The starting design is a nanobody (VHH) that sits against the strands and loops of an IPT/TIG domain-containing protein from Actinomycetes, using all three of its complementarity-determining regions (CDRs) and some framework. Every structure and binding outcome here is a prediction from modelled complexes, and none is measured.

Target sequence: MPTLISVTPNTGPVTGGTAVTITGTGFTGATGVFFGFLPAVSFTVNSDTQITAITPVGFGPAPVTVTGPGGIAGGVFFIYS

Starting binder: QLQLVESGGGLVQAGGSMRLSCAASGTDYDDLMGWHRQAPGKQRELVARIFKDRTEYDDSVKGRFTISRDNTKNTVYLQMNSLKVEDTAVYYCAAYVRRSPDSTYLDEYWGQGTQVTVSS

Computed backbone of the complex, before any changes:
């Protein structure tokens, strides 16, 4: 039910700490935001279509997922450099 | 026109082991490969990923599954040990390829999937 459209910016340092805006649908009630398998340092559901999050440490192109009552949204990447 | 072909699936008893293979052909691909799975009635989820010499696993499979790449780099494996009924799913391999060497955009390539059924 939830969907991901974009993550902006879609690249940042391997040490984490990048503030990103995640755009999509069905975000109301989201319980988790992940970069690869690691949870975001923090995230805020701003609306049904927008989440802001702080990236954790990571490596390489990491799939971004959002979990919530409607299921798991994916399909975009954050690229650690 | 990267093509990915999964193999190695089948029926196995709980507690057993199975190795899945993902053979890549066509063009060169990036070092980034992943295994996903989709259980009946559930969404497809990432299980393991490998990038260069780094690996990462979903908590539900840590210590039981190992992703690896052979020396030729044309094939990626998923070794699955201590299998549980809840591991039953169609397993897909995926490759993620940059559009150009400097691109921050990735194209996704998926195999057709291989069924793994774990019986009690």
């Amino acid at each position: 039910m939830p969907t991901l459209i974009s993550v902006t910016p879609n690249t940042g340092p391997v040490t984490g700490g990048t503030a990103v805006t995640i755009t999509g649908t069905g975000f109301t009630g989201a319980t988790g935001v992940f970069f690869g398998f690691l949870p975001a340092v923090s995230f805020t559901v701003n609306s049904d279509t927008q989440i802001t999050a702080i990236t954790p440490v990571g490596f390489g192109p990491a799939p971004v997922t959002v979990t919530g009552p409607g299921g798991i949204a994916g399909g975009v990447f954050f690229i650690y450099s | 026109q990267l093509q990915l072909v999964e193999s190695g699936g089948g029926l196995v008893q709980a507690g057993g082991s199975m190795r899945l293979s993902c053979a890549a052909s066509g063009t060169d691909y990036d070092d980034l490969m992943g295994w996903h799975r989709q259980a009946p009635g559930k969404q497809r989820e990432l299980v393991a990923r490998i990038f260069k010499d780094r690996t990462e696993y979903d908590d539900s499979v840590k210590g039981r599954f190992t992703i690896s790449r052979d020396n030729t780099k044309n094939t990626v494996y998923l070794q699955m040990n201590s299998l549980k009924v809840e591991d039953t799913a169609v397993y897909y391999c995926a490759a993620y390829v940059r559009r150009s060497p400097d691109s921050t955009y990735l194209d996704e390539y998926w195999g057709q999937g291989t069924q793994v059924t774990v019986s009690s």

Residues are numbered sequentially along each chain, with no antibody numbering scheme. The binder's CDR2 covers target Phe37 and the stretch from Phe59 to Ala62, with binder Arg49 and Glu56 hydrogen-bonding to the target backbone. Leu32 in CDR1 rests on target Pro61, while CDR3 reaches target Asn10, Pro61, Phe77 and Ile79. From the framework, Leu46 meets target Phe37 and Pro63, and Gln43 meets target Gly71 and Ile72. Each mutant is built on the incumbent, the best design so far, and compared with it. All swaps are in the binder.

## Leu32Gln/Phe51His

Is the Leu32Gln/Phe51His mutant predicted to bind less or more avidly than the starting design?

Far more avidly, and it becomes the incumbent. Gln32 keeps leucine's contact with target Pro61 and adds a hydrogen bond to its backbone. In CDR2, His51 covers target Phe59, Gly60 and Pro61 as phenylalanine did, and Glu56 gains contact with target Gly36. The new hydrogen bond is a plausible cause, but this mutant cannot separate the two swaps.

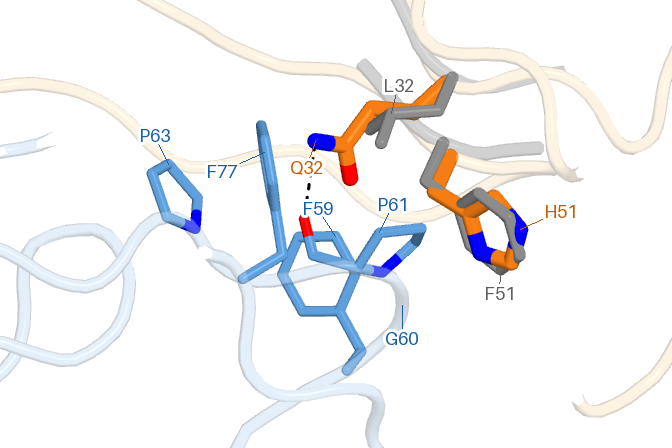
Leu32Gln/Phe51His, with old side chains in gray, new ones in orange, and target Phe59, Gly60, Pro61, Pro63 and Phe77 in blue. Here and below, any dashes link polar atoms that lie close in one sampled model; a bond that most other predictions lack is treated as absent in the text.

## Leu106Ile

Does Leu106Ile enhance predicted affinity over the incumbent?

No, it is comparable, so Leu106 stays. This CDR3 leucine lies against target Pro61 and Phe77, and isoleucine reaches target Ile79 as well. The two equally sized side chains seem to suit this hydrophobic patch about equally.

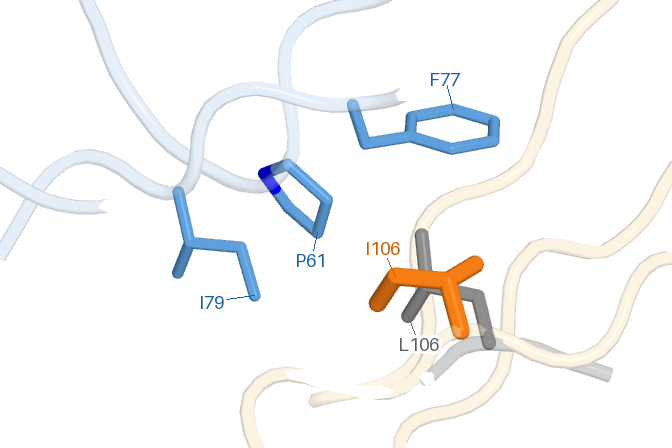
Leu106Ile beside target Pro61, Phe77 and Ile79.

## Tyr57Thr

Would Tyr57Thr be expected to give the target a stronger partner?

No, an equivalent one, and the incumbent stands. Tyrosine and threonine at this CDR2 position both only graze target Phe37, which suggests that the tyrosine ring contributes little to the interface.

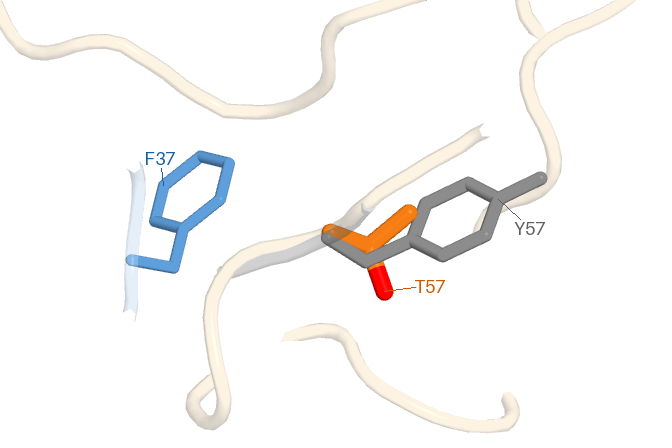
Tyr57Thr beside target Phe37.

## Arg54Ile

Does Arg54Ile improve modelled binding, or is it a liability?

It is a liability, and Arg54 stays in CDR2. Both side chains lie against target Phe59, so the contacts alone do not explain the loss. Arginine's flat, positively charged tip may suit an aromatic ring better than a short, branched hydrocarbon does.

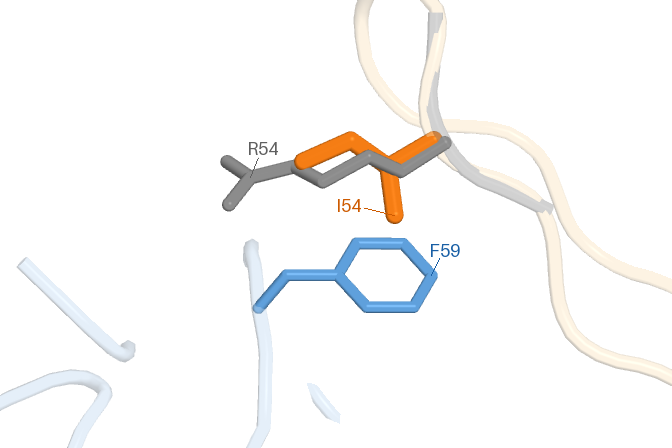
Arg54Ile beside target Phe59.

## Asp58Phe/Tyr96Arg

Is Asp58Phe/Tyr96Arg predicted to be affinity-enhancing, affinity-reducing or neutral?

Strongly affinity-reducing, so neither swap is kept. In the incumbent, Asp58 in CDR2 touches target Phe37, and Tyr96 in CDR3 touches target Phe77. The mutant cannot be placed reliably on the target, leaving its contacts unknown. A charge at binder position 96 may be unwelcome in hydrophobic surroundings, though either swap could be responsible.

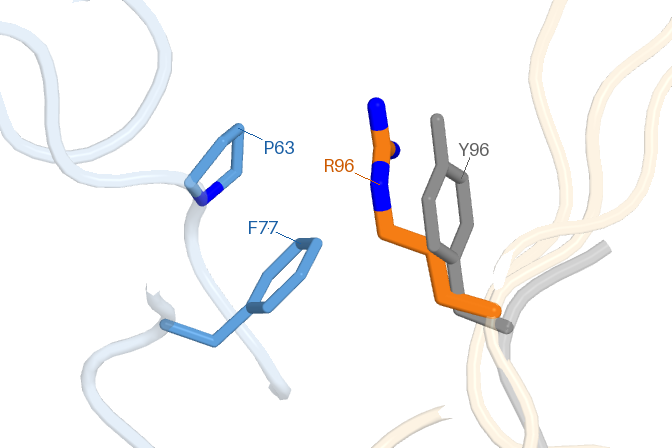
Tyr96Arg beside target Pro63 and Phe77.

## Tyr57Leu/Glu108His

Is computed binding gained or reduced with Tyr57Leu/Glu108His?

Reduced, and the pair is dropped. Leu57 skims target Phe37 as tyrosine did. In CDR3, Glu108 only brushes target Gly75 and Phe77, whereas His108 settles against Phe77. That closer contact does not account for the decline. Losing the negative charge might, but neither swap is tested alone here.

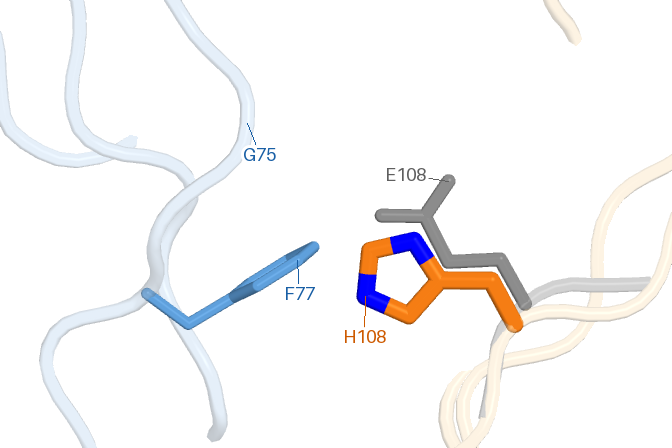
Glu108His beside target Gly75 and Phe77.

## Tyr96Ile

Should we expect the Tyr96Ile mutant to hold the target less or more avidly than the incumbent?

More avidly, by prediction, and Ile96 is carried forward. Tyrosine contacts target Phe77, while isoleucine contacts both Phe77 and Pro61. Binder Leu106 also gains target Ile79, although binder Arg98 loses it and binder Thr104 gives up a hydrogen bond to target Asn10. A compact, nonpolar side chain probably fits the space by the two target rings well enough to outweigh those losses.

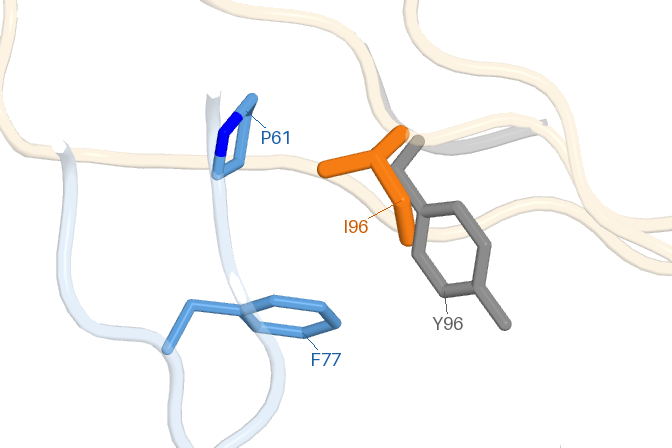
Tyr96Ile beside target Pro61 and Phe77.

## Arg49Gly

Does the Arg49Gly mutant show enhanced affinity in the model?

No, greatly diminished, and Arg49 stays. The arginine hydrogen-bonds to the backbone of target Phe59 and lies against Phe59 and Ala62. Glycine has no side chain for either job and may also loosen CDR2. No dependable bound arrangement emerges.

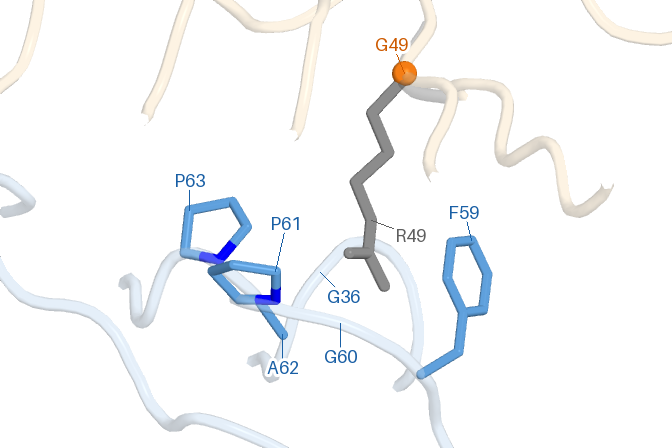
Arg49Gly laid onto the incumbent's pose, with target Gly36 and Phe59 through Pro63.

## Thr104Ser

Does Thr104Ser make a stronger predicted partner for the target?

No, an equivalent one, so Thr104 remains. Both CDR3 residues hydrogen-bond to target Asn10 through their own backbone, which probably explains why threonine's extra methyl group matters so little.

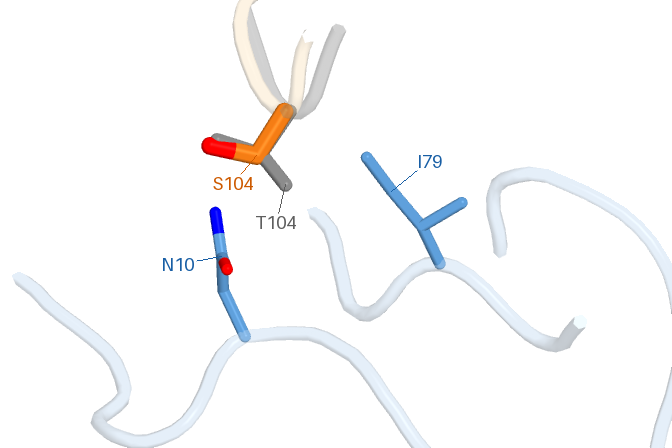
Thr104Ser beside target Asn10 and Ile79.

## Gln32Leu

Is Gln32Leu an improvement to predicted binding or a liability?

A severe liability, and Gln32 is retained. Restoring leucine removes the amide that can hydrogen-bond to the backbone of target Pro61, and the mutant's placement becomes uncertain. With position 32 now changed alone, glutamine clearly matters in this incumbent, probably because it supplies a polar bond as well as surface contact.

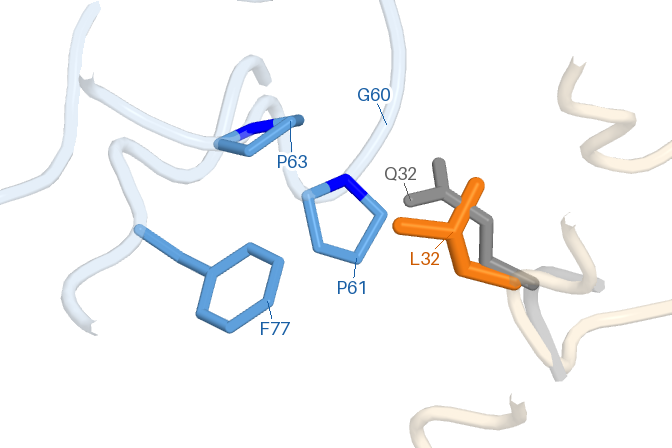
Gln32Leu laid onto the incumbent's pose, with target Gly60, Pro61, Pro63 and Phe77.

## Tyr57Val

How does the model class Tyr57Val: affinity-enhancing, affinity-reducing or neutral?

Neutral, and the incumbent is unchanged. Valine, like tyrosine, makes only glancing contact with target Phe37. Binder Glu56 loses its contact with target Gly36 at no evident cost. As with threonine, binder position 57 looks peripheral.

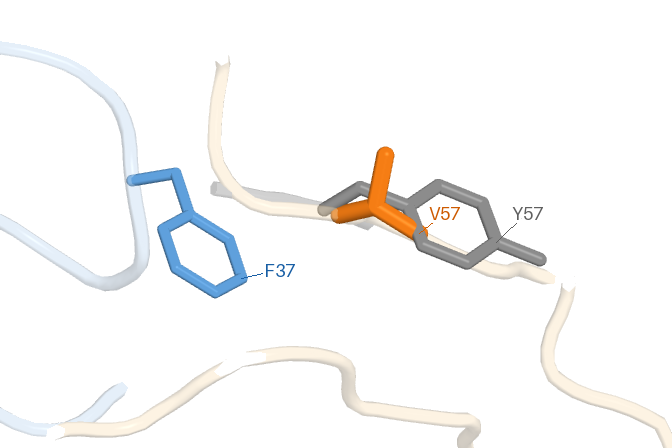
Tyr57Val beside target Phe37.

## Arg49Ile

Does Arg49Ile bring a gain or a reduction in predicted binding?

A large reduction, so the swap is discarded. Isoleucine offers hydrophobic bulk but cannot reproduce arginine's reach or its hydrogen bond to the backbone of target Phe59, and the modelled complex is unreliable. Alongside the glycine result, this suggests that simply occupying the position is not enough.

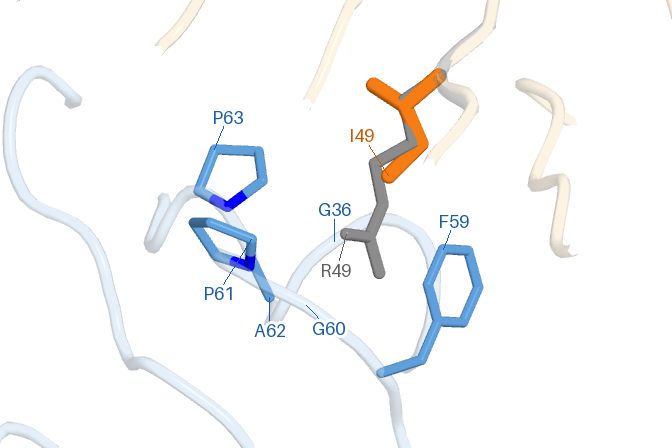
Arg49Ile laid onto the incumbent's pose, with target Gly36 and Phe59 through Pro63.

## Glu56Val

Is the Glu56Val mutant computed to bind less or more avidly than the incumbent?

Far less avidly, and Glu56 stays. The glutamate touches target Gly36, Phe37 and Phe59 and hydrogen-bonds to the Phe37 backbone. Valine is shorter and its side chain cannot accept a hydrogen bond, which may be why the model finds no convincing way to seat this mutant.

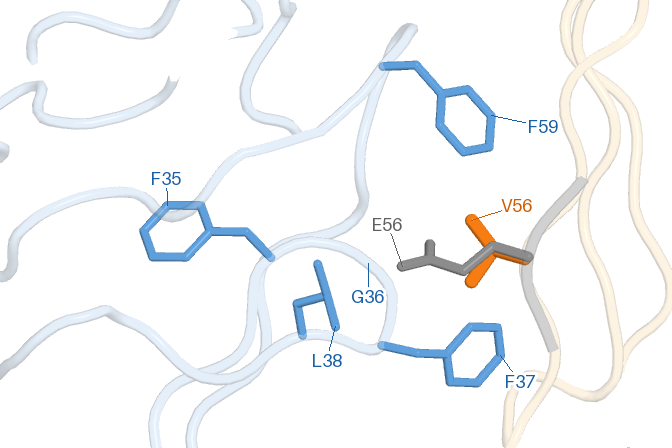
Glu56Val laid onto the incumbent's pose, with target Phe35 through Leu38 and Phe59.

## Asp58Phe

Is predicted affinity enhanced by Asp58Phe alone?

No, it is comparable, and Asp58 remains. Either side chain rests on target Phe37, and pairing two aromatic rings brings no apparent benefit. This points to Tyr96Arg as the likelier cause of the Asp58Phe/Tyr96Arg loss, although the incumbent has changed since then.

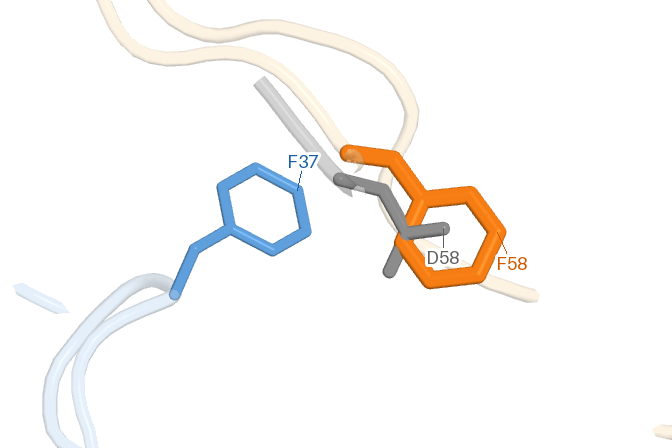
Asp58Phe beside target Phe37.

## Glu56Arg

Does the target get a stronger modelled partner from Glu56Arg?

No, a much weaker one, and the swap is rejected. The mutant has no trustworthy position on the target. Glutamate can accept a hydrogen bond from the backbone of target Phe37, whereas arginine is a bulkier donor of opposite charge. Since valine also fares badly, the site probably needs an acceptor of the appropriate length.

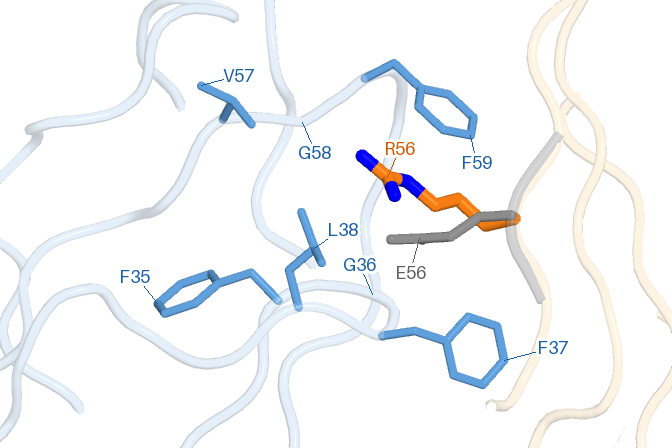
Glu56Arg laid onto the incumbent's pose, with target Phe35 through Leu38 and Val57 through Phe59.

## Glu108Leu

Does Glu108Leu help computed binding, or is it a liability?

It is a major liability, so Glu108 is kept. Glutamate lies against target Phe77 in this incumbent, and leucine might seem a natural neighbour for that ring, yet the mutant yields no credible complex. The contacts do not explain why. Both this swap and the earlier one to histidine remove a negative charge, which may support the shape of CDR3.

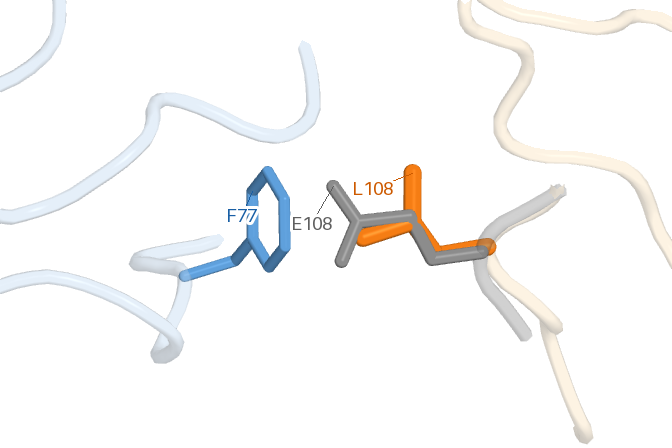
Glu108Leu laid onto the incumbent's pose, with target Phe77.

## Asp28Ser

Does Asp28Ser count as enhancing, reducing or neutral for predicted affinity?

Enhancing, and this mutant becomes the incumbent. Neither aspartate nor serine at this CDR1 position makes lasting contact with the target, so the interface offers no direct explanation. An indirect effect on loop shape or overall charge is possible.

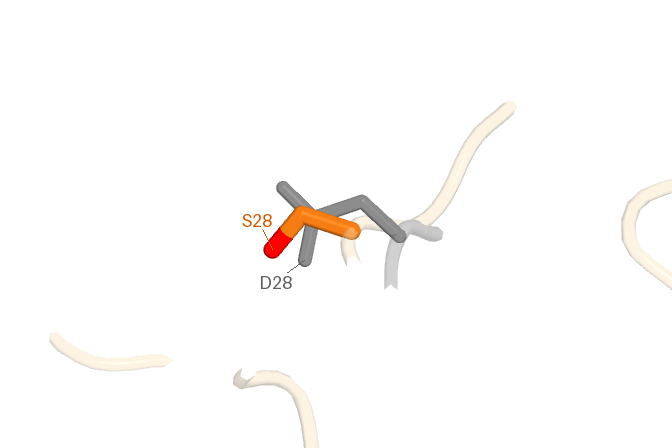
Asp28Ser, with no target residue near enough to be drawn.

## Arg49Trp/Thr104Ser

Is binding expected to be gained or reduced with Arg49Trp/Thr104Ser?

Sharply reduced, and neither swap is adopted. In the incumbent, Arg49 engages target Phe59 and Ala62, while Thr104 engages target Asn10 and Thr11. The mutant's placement is too uncertain to give contacts. Thr104Ser alone is neutral in an earlier incumbent, so suspicion falls on tryptophan, whose rigid ring is unlikely to reproduce arginine's bond to the target backbone.

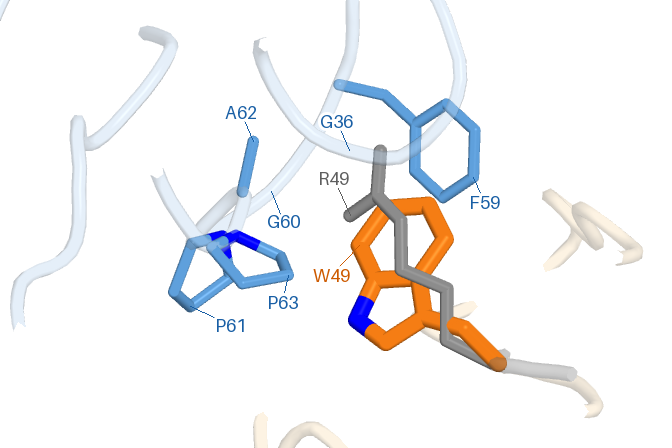
Arg49Trp laid onto the incumbent's pose, with target Gly36 and Phe59 through Pro63.

## His51Phe/Leu106Val

Does the model have His51Phe/Leu106Val binding less or more avidly than the incumbent?

About equally avidly, so the incumbent holds. Phe51 covers target Phe59, Gly60 and Pro61 just as histidine does. The shorter Val106 keeps target Phe77 but loses Pro61 and Ile79, while binder Thr104 gains a hydrogen bond to target Asn10. The effects could offset each other, but the result fits Gln32 being the main source of the gain from Leu32Gln/Phe51His.

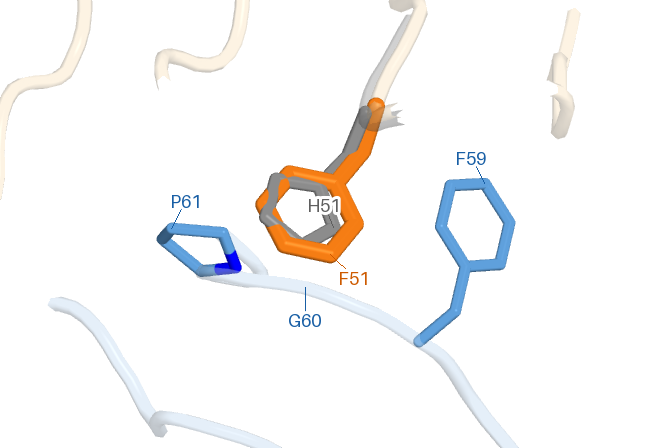
His51Phe beside target Phe59, Gly60 and Pro61.

## The resulting design

Which design comes out best overall?

It is Asp28Ser/Leu32Gln/Phe51His/Tyr96Ile, which has a confidently modelled interface and is predicted to bind far better than the start.

Final binder: QLQLVESGGGLVQAGGSMRLSCAASGTSYDDQMGWHRQAPGKQRELVARIHKDRTEYDDSVKGRFTISRDNTKNTVYLQMNSLKVEDTAVYYCAAIVRRSPDSTYLDEYWGQGTQVTVSS

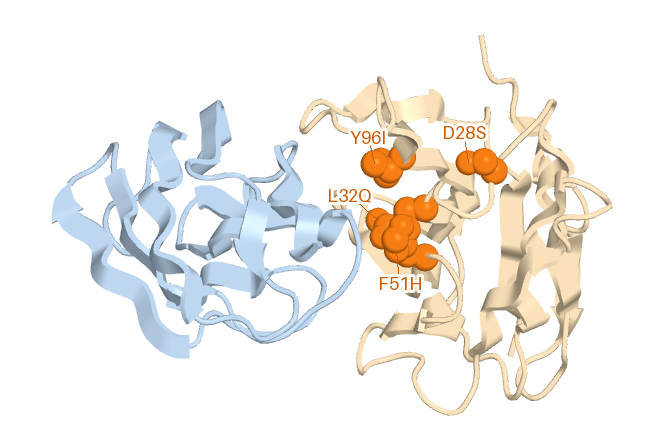
The whole final complex, with the target in pale blue, the binder in pale orange and the side chains that differ from the start as orange spheres.

## What the target wants

What do the predictions favor in a binder for this surface?

Above all, they favor polar side chains that reach the target's exposed backbone: binder Gln32 to target Pro61, binder Arg49 to target Phe59, and binder Glu56 to target Phe37. Each combines a hydrogen bond with close contact, and every tested replacement of these three brings a large predicted loss.

Around those anchors, they favor a compact hydrophobic residue, isoleucine, at binder position 96 against target Pro61 and Phe77. They also favor keeping binder Arg54 by target Phe59 and binder Glu108 by target Phe77, and prefer serine to aspartate at binder position 28, away from the interface. Binder positions 57, 58, 104 and 106 tolerate the single swaps tried, and position 51 appears to accept either histidine or phenylalanine.

The main thing to avoid is trading a polar anchor for a hydrophobic residue merely because a target phenylalanine is nearby. The predictions also disfavor reversing the charge at binder position 56 and, less certainly, placing arginine at 96.